Q: The target is a TNT domain-containing protein from Segniliparus, possibly just one domain of it.

Target sequence: MTEPVAQLNSIPAGEEFDHFGPETGRWLYPKGVSFASRSLPPESLVEPYQTYTATGEPFLPGWGLEESRAVPWFGQPGGGVQYLIVAPPGELPCVESLVLMGVLEPGSWK

Starting nanobody, numbered sequentially along the chain: QVQLQESGGGLVQPGGSLRLSCAASGLTSSKYYMSWYRQAPGKERELVATTDNVVGSTQYADSVKGRFTISRDNAKNTVSLQMNSLKPEDTAVYYCNLGTWEDGDQYQYWGQGTQVTVSS

All structures and binding outcomes here are computer predictions, not measurements.

Is V54T with Q106P predicted to be beneficial, detrimental or neutral?

A: Strongly detrimental. The binder's Val54, in CDR2, rests against target Phe74, while its Gln106, in CDR3, contacts target Trp27 and Trp73 and makes backbone hydrogen bonds to Arg26 and Trp27. The variant has no reliable placement. Proline lacks a backbone NH and may disrupt that bonding, though neither replacement is tested alone.

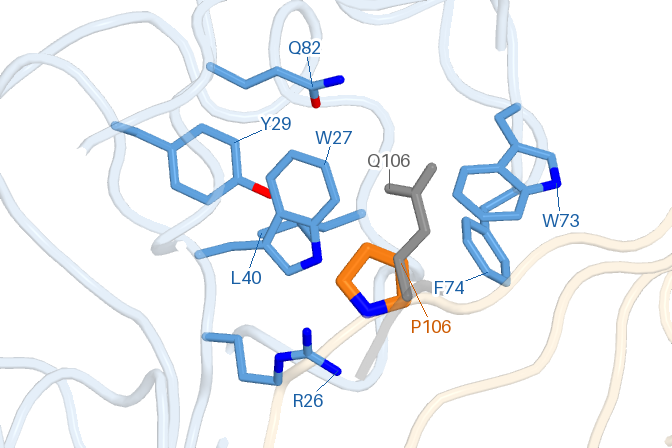
Q106P near target Arg26, Trp27 and Trp73, with the old side chain gray, the new one orange and target residues blue. Only one of the repeated predictions is pictured each time, with dashes for its possible hydrogen bonds; the text counts only contacts that most of the models share.

Q: Does G104Y push predicted affinity up or down?

A: Up. Glycine at this CDR3 position makes no lasting contact, whereas tyrosine lies against target Pro22 and Glu47. A ring with a polar tip plausibly suits a proline beside a carboxylate. This becomes the working design.

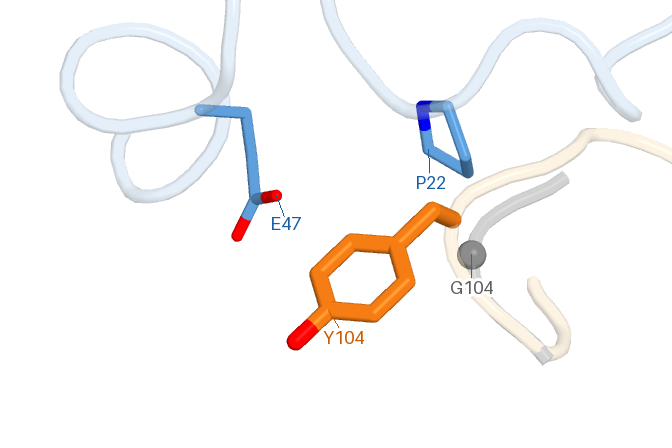
G104Y with target Pro22 and Glu47.

Q: With K31H and Y32V, is binding expected to be tighter or looser?

A: Much looser. In CDR1, Lys31 contacts target Phe74 and Tyr32 grazes Trp73. The binder now docks differently, with His31 hydrogen-bonding to target Trp27, Tyr29 and Gln82, and Val32 making no consistent contact. The new bonds evidently do not compensate for leaving the earlier arrangement.

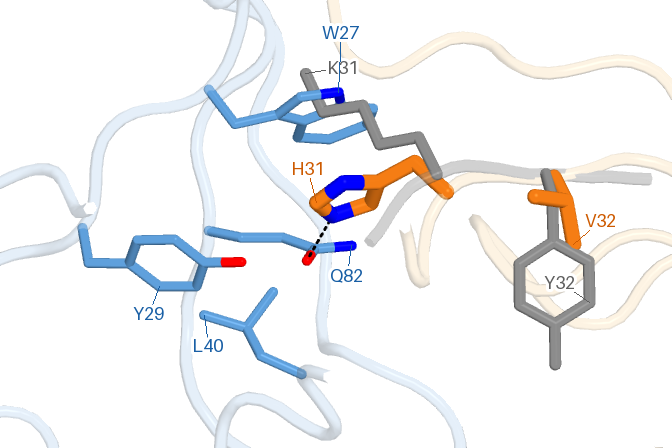
K31H and Y32V, with the two binders superimposed, near target Trp27, Tyr29 and Gln82.

Q: What label does the prediction give G99Y with D105I?

A: Strongly detrimental. In CDR3, Gly99 just brushes target Trp73, while Asp105 lies along target Gly25 and Arg26, with a salt bridge to the arginine and a hydrogen bond to its backbone. No dependable complex emerges. Crowding by tyrosine, loss of polar bonding through isoleucine, or both could be responsible.

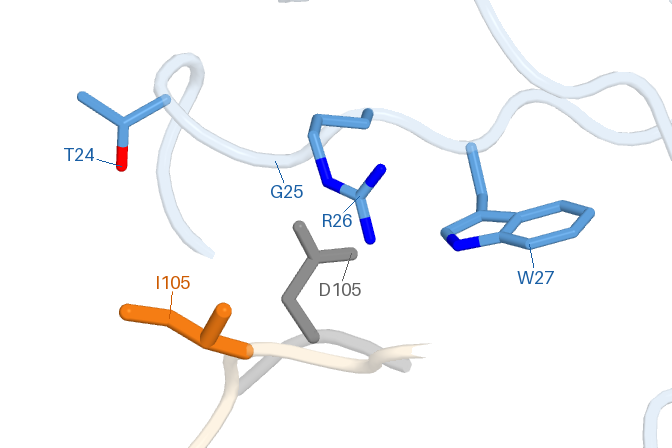
D105I overlaid on the working design's pose, with target Gly25 and Arg26.

Q: Which way does Y104I move the modelled affinity?

A: Sharply down. Isoleucine keeps the contact with target Pro22 but loses Glu47. Hydrophobic bulk seems insufficient here without tyrosine's reach and polar end.

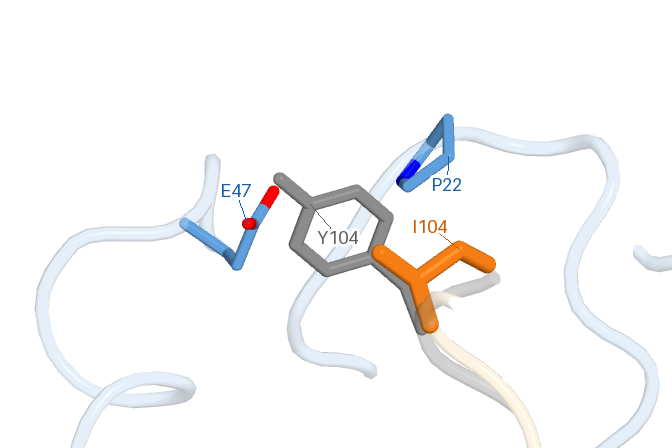
Y104I with target Pro22 and Glu47.

Q: Should Y107E bind more tightly or more loosely than the working design?

A: Far more loosely, by prediction. Tyr107 in CDR3 lies against target Arg26. Glutamate forms a salt bridge there instead, and binder Lys31 gains one with target Glu43. An aromatic face against the arginine may be worth more than these charge pairs, which must compete with water.

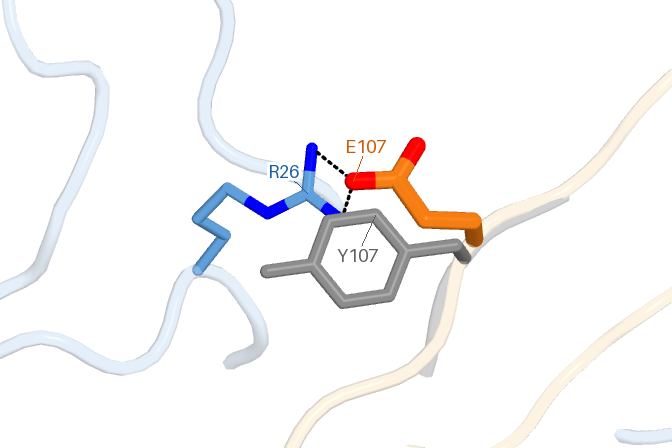
Y107E with target Arg26.

Q: Does D52A come out beneficial, detrimental or neutral?

A: Neutral in the model. Asp52 in CDR2 sits against target Trp73, and alanine only skims it, so the carboxylate appears to add little. The working design keeps Asp52.

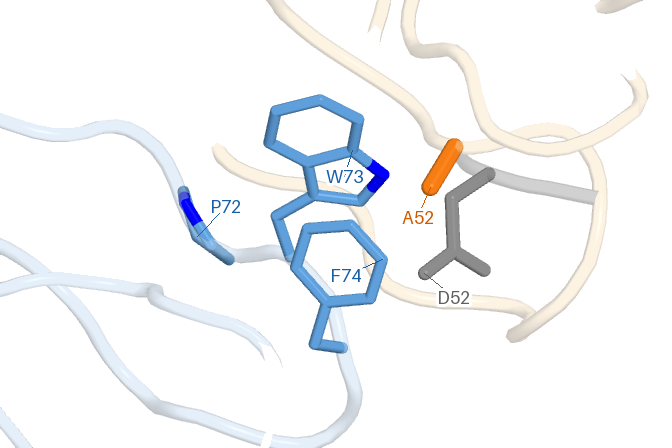
D52A with target Pro72, Trp73 and Phe74.

Q: Does G99L raise or lower predicted affinity?

A: It lowers it. Leucine fits against target Val71 and Trp73, where glycine scarcely reaches Trp73. Binder Tyr33, Arg45 and Asp105 also gain contacts, but Thr50 loses target Val71 and Pro72, and Gln59 loses Pro72. The added bulk probably nudges CDR2 off that loop.

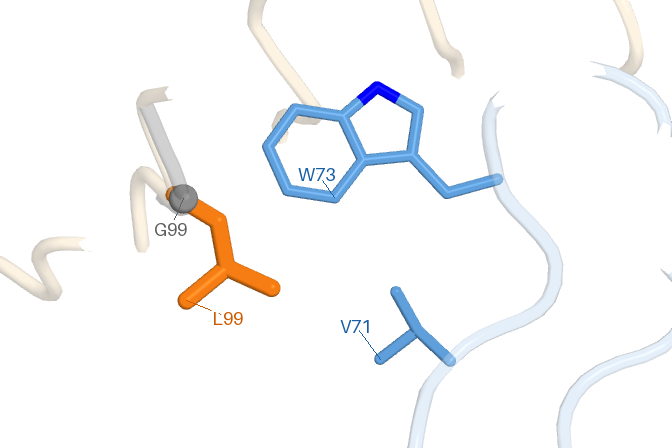
G99L with target Val71 and Trp73.

Q: Is D105N expected to tighten or loosen binding?

A: Neither; it is predicted to bind about as well. Asparagine gives up the salt bridge but stays against target Gly25 and Arg26, hydrogen-bonding to the backbone of Thr24 and Arg26. Binder Gln106 loses its backbone bond to Arg26. Hydrogen bonding seems able to stand in for charge at 105. Asp105 stays.

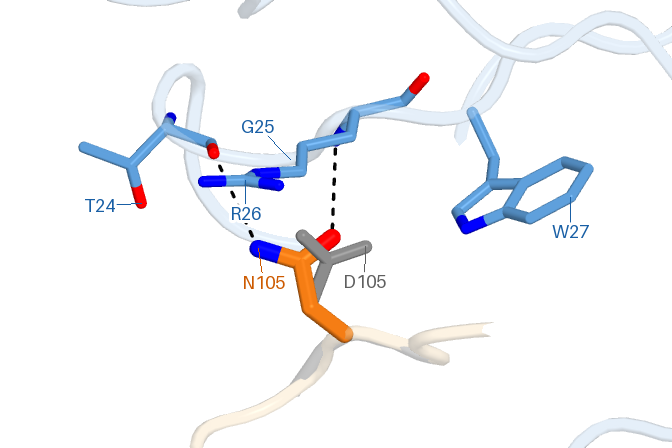
D105N with target Thr24, Gly25 and Arg26.

Q: How would the prediction label T50G?

A: Strongly detrimental. Thr50 in CDR2 nestles against target Val71 and Pro72, and glycine holds neither. Removing the side chain probably leaves a gap beside this nonpolar patch.

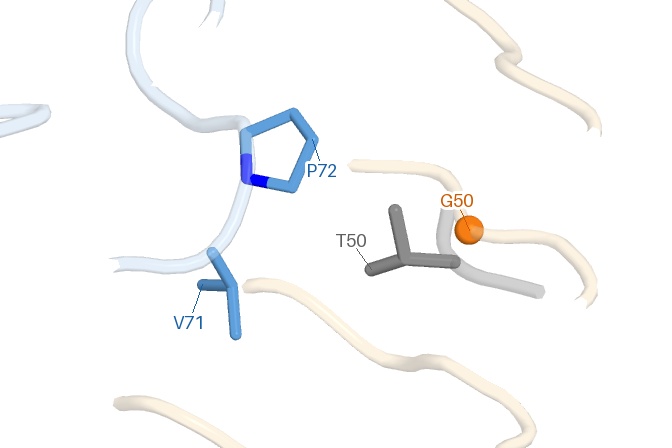
T50G with target Val71 and Pro72.

Q: Do N97S and Y104I together send computed affinity up or down?

A: Far down. Asn97, at the base of CDR3, lightly touches target Val71, and Tyr104 covers target Pro22 and Glu47. The variant's position on the target is uncertain. Y104I is already costly alone, so this says little about serine.

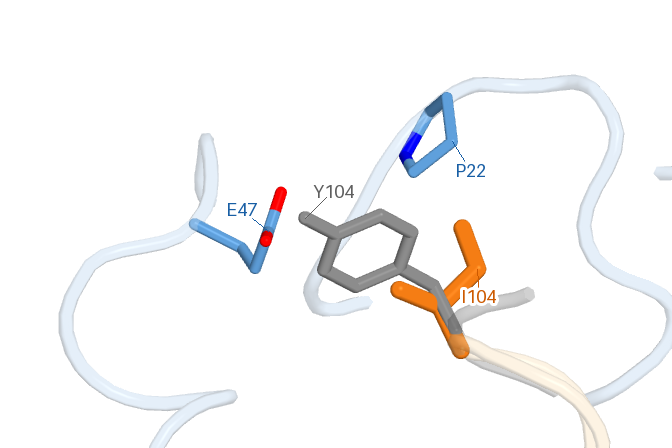
Y104I with target Pro22 and Glu47.

Q: Is the modelled binding tighter or looser with V55Q and Q106F?

A: Looser. Val55 in CDR2 grazes target Gly75, and glutamine grazes both Phe74 and Gly75. Phe106 keeps the backbone bonds to target Arg26 and Trp27 and the contacts with Trp27 and Trp73. These contacts do not explain the decline or show which replacement causes it.

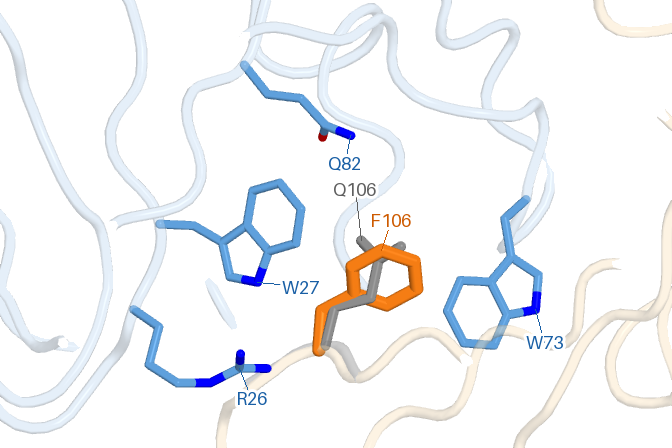
Q106F with target Arg26, Trp27 and Trp73.

Q: Is Y33G with Y107D predicted to help, harm or do neither?

A: To harm greatly. Tyr33 in CDR1 covers target Val71 and Trp73, and Tyr107 meets target Arg26. With both rings gone, the model cannot settle on a placement. Either loss could matter, and aspartate at 107 echoes the unfavorable glutamate.

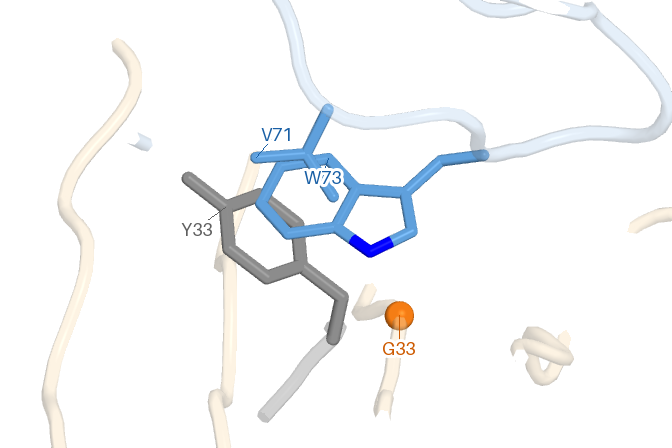
Y33G with target Val71 and Trp73.

Q: Does T50A shift expected affinity up or down?

A: Steeply down. Alanine loses target Pro72 and hardly reaches Val71. Together with the glycine result, this suggests that threonine's branched side chain fills space a methyl group cannot.

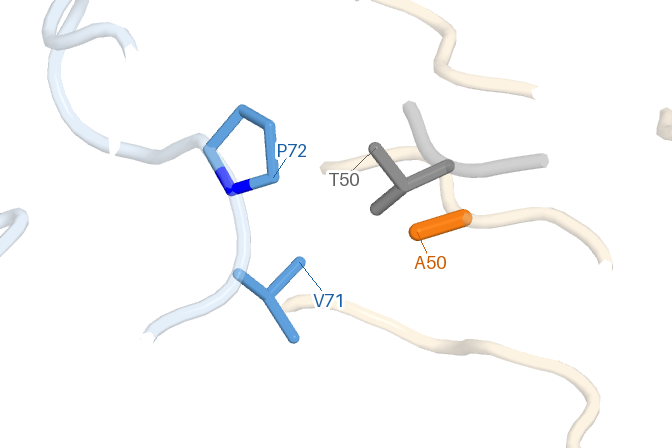
T50A with target Val71 and Pro72.

Q: Do V54T and Q106M give tighter or looser predicted binding?

A: Tighter. Thr54 keeps valine's contact with target Phe74 and adds Trp73. Met106 preserves the backbone bonds to target Arg26 and Trp27 and lies against Trp27 and Trp73, where a flexible, sulfur-containing chain may suit the rings. Credit cannot be divided, but threonine's presence here points to proline as the problem in the earlier V54T design. Both replacements enter the working design.

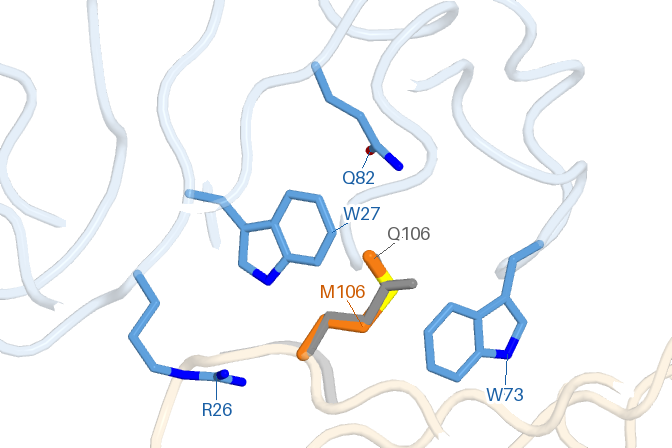
Q106M with target Arg26, Trp27 and Trp73.

Q: Which predicted label fits Y33R: beneficial, detrimental or neutral?

A: Beneficial. Like tyrosine, arginine lies against target Val71 and Trp73. Binder framework residue Leu47 gains contact with Val71, while Thr54 loses its packing against Trp73. A cation–π interaction between arginine and tryptophan could help, though the contacts do not establish it. Arg33 joins the working design.

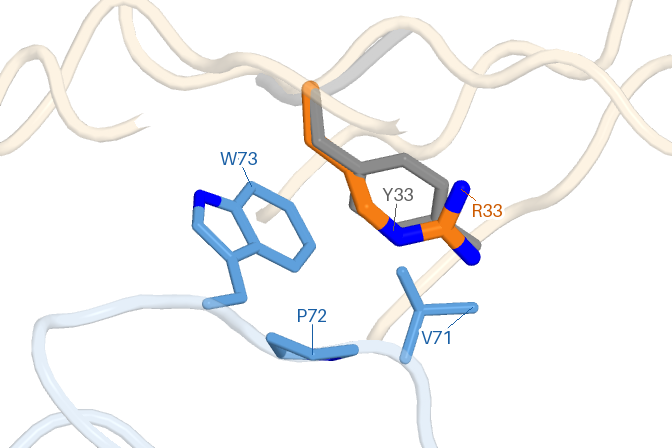
Y33R with target Val71, Pro72 and Trp73.

Q: Does Y107G take modelled affinity up or down?

A: Down. Glycine retains only a faint contact with target Arg26. As with glutamate, losing the ring against that arginine is the likely cost, so Tyr107 stays.

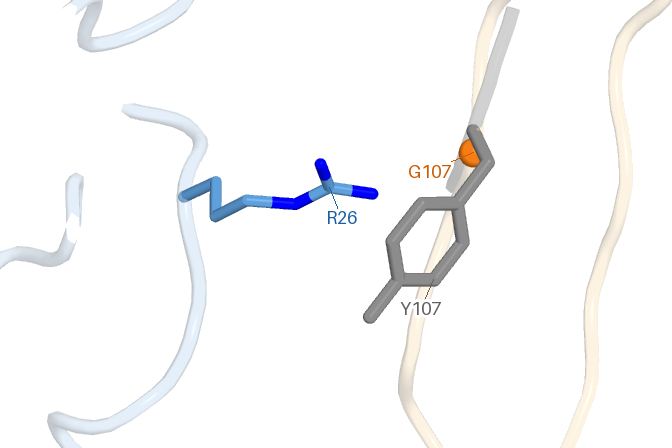
Y107G with target Arg26.

Q: Which design is best overall?

A: The one carrying Y33R, V54T, G104Y and Q106M. It has a confidently modelled interface and is predicted to bind far better than the starting nanobody.

Its sequence: QVQLQESGGGLVQPGGSLRLSCAASGLTSSKYRMSWYRQAPGKERELVATTDNTVGSTQYADSVKGRFTISRDNAKNTVSLQMNSLKPEDTAVYYCNLGTWEDYDMYQYWGQGTQVTVSS

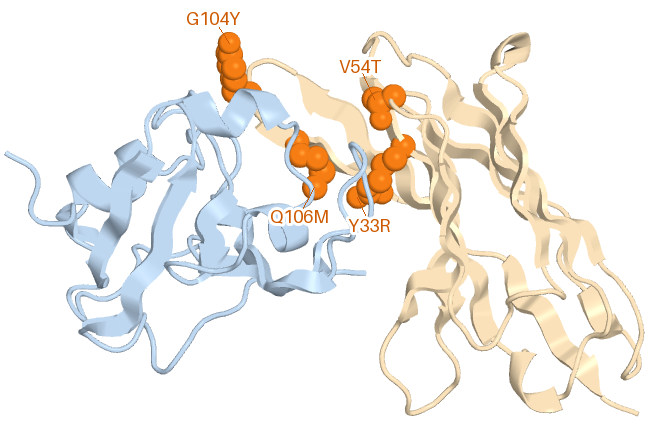
The whole final complex, with the target pale blue, the binder pale orange and side chains that differ from the start as orange spheres.

Q: What does this target want from a binder?

A: The predictions favor close coverage of the target loop from Val71 to Phe74. That means a long side chain at binder position 33, preferably arginine over tyrosine, and threonine's bulk at 50. Binder Thr54 contacts Phe74 and, in the best design, hydrogen-bonds to Trp73. Binder Trp101 spans target Leu40, Pro41, Trp73 and Phe74, though no replacement tests it.

Along CDR3, they favor tyrosine at 104, which meets target Pro22 and hydrogen-bonds to Glu47 in the best design, and a hydrogen-bonding aspartate or asparagine at 105. Position 106 appears to need a backbone free to bond with target Arg26 and Trp27, with methionine favored alongside Thr54. At 107, an aromatic ring against Arg26 is preferred. Position 52 tolerates alanine.

The predictions argue against shrinking 50, adding bulk at 99, isoleucine at 104, an acid or glycine at 107, and probably proline at 106. They also disfavor the paired replacements K31H with Y32V and V55Q with Q106F. A new salt bridge or an extra contact is not enough when it costs the close fit already in place.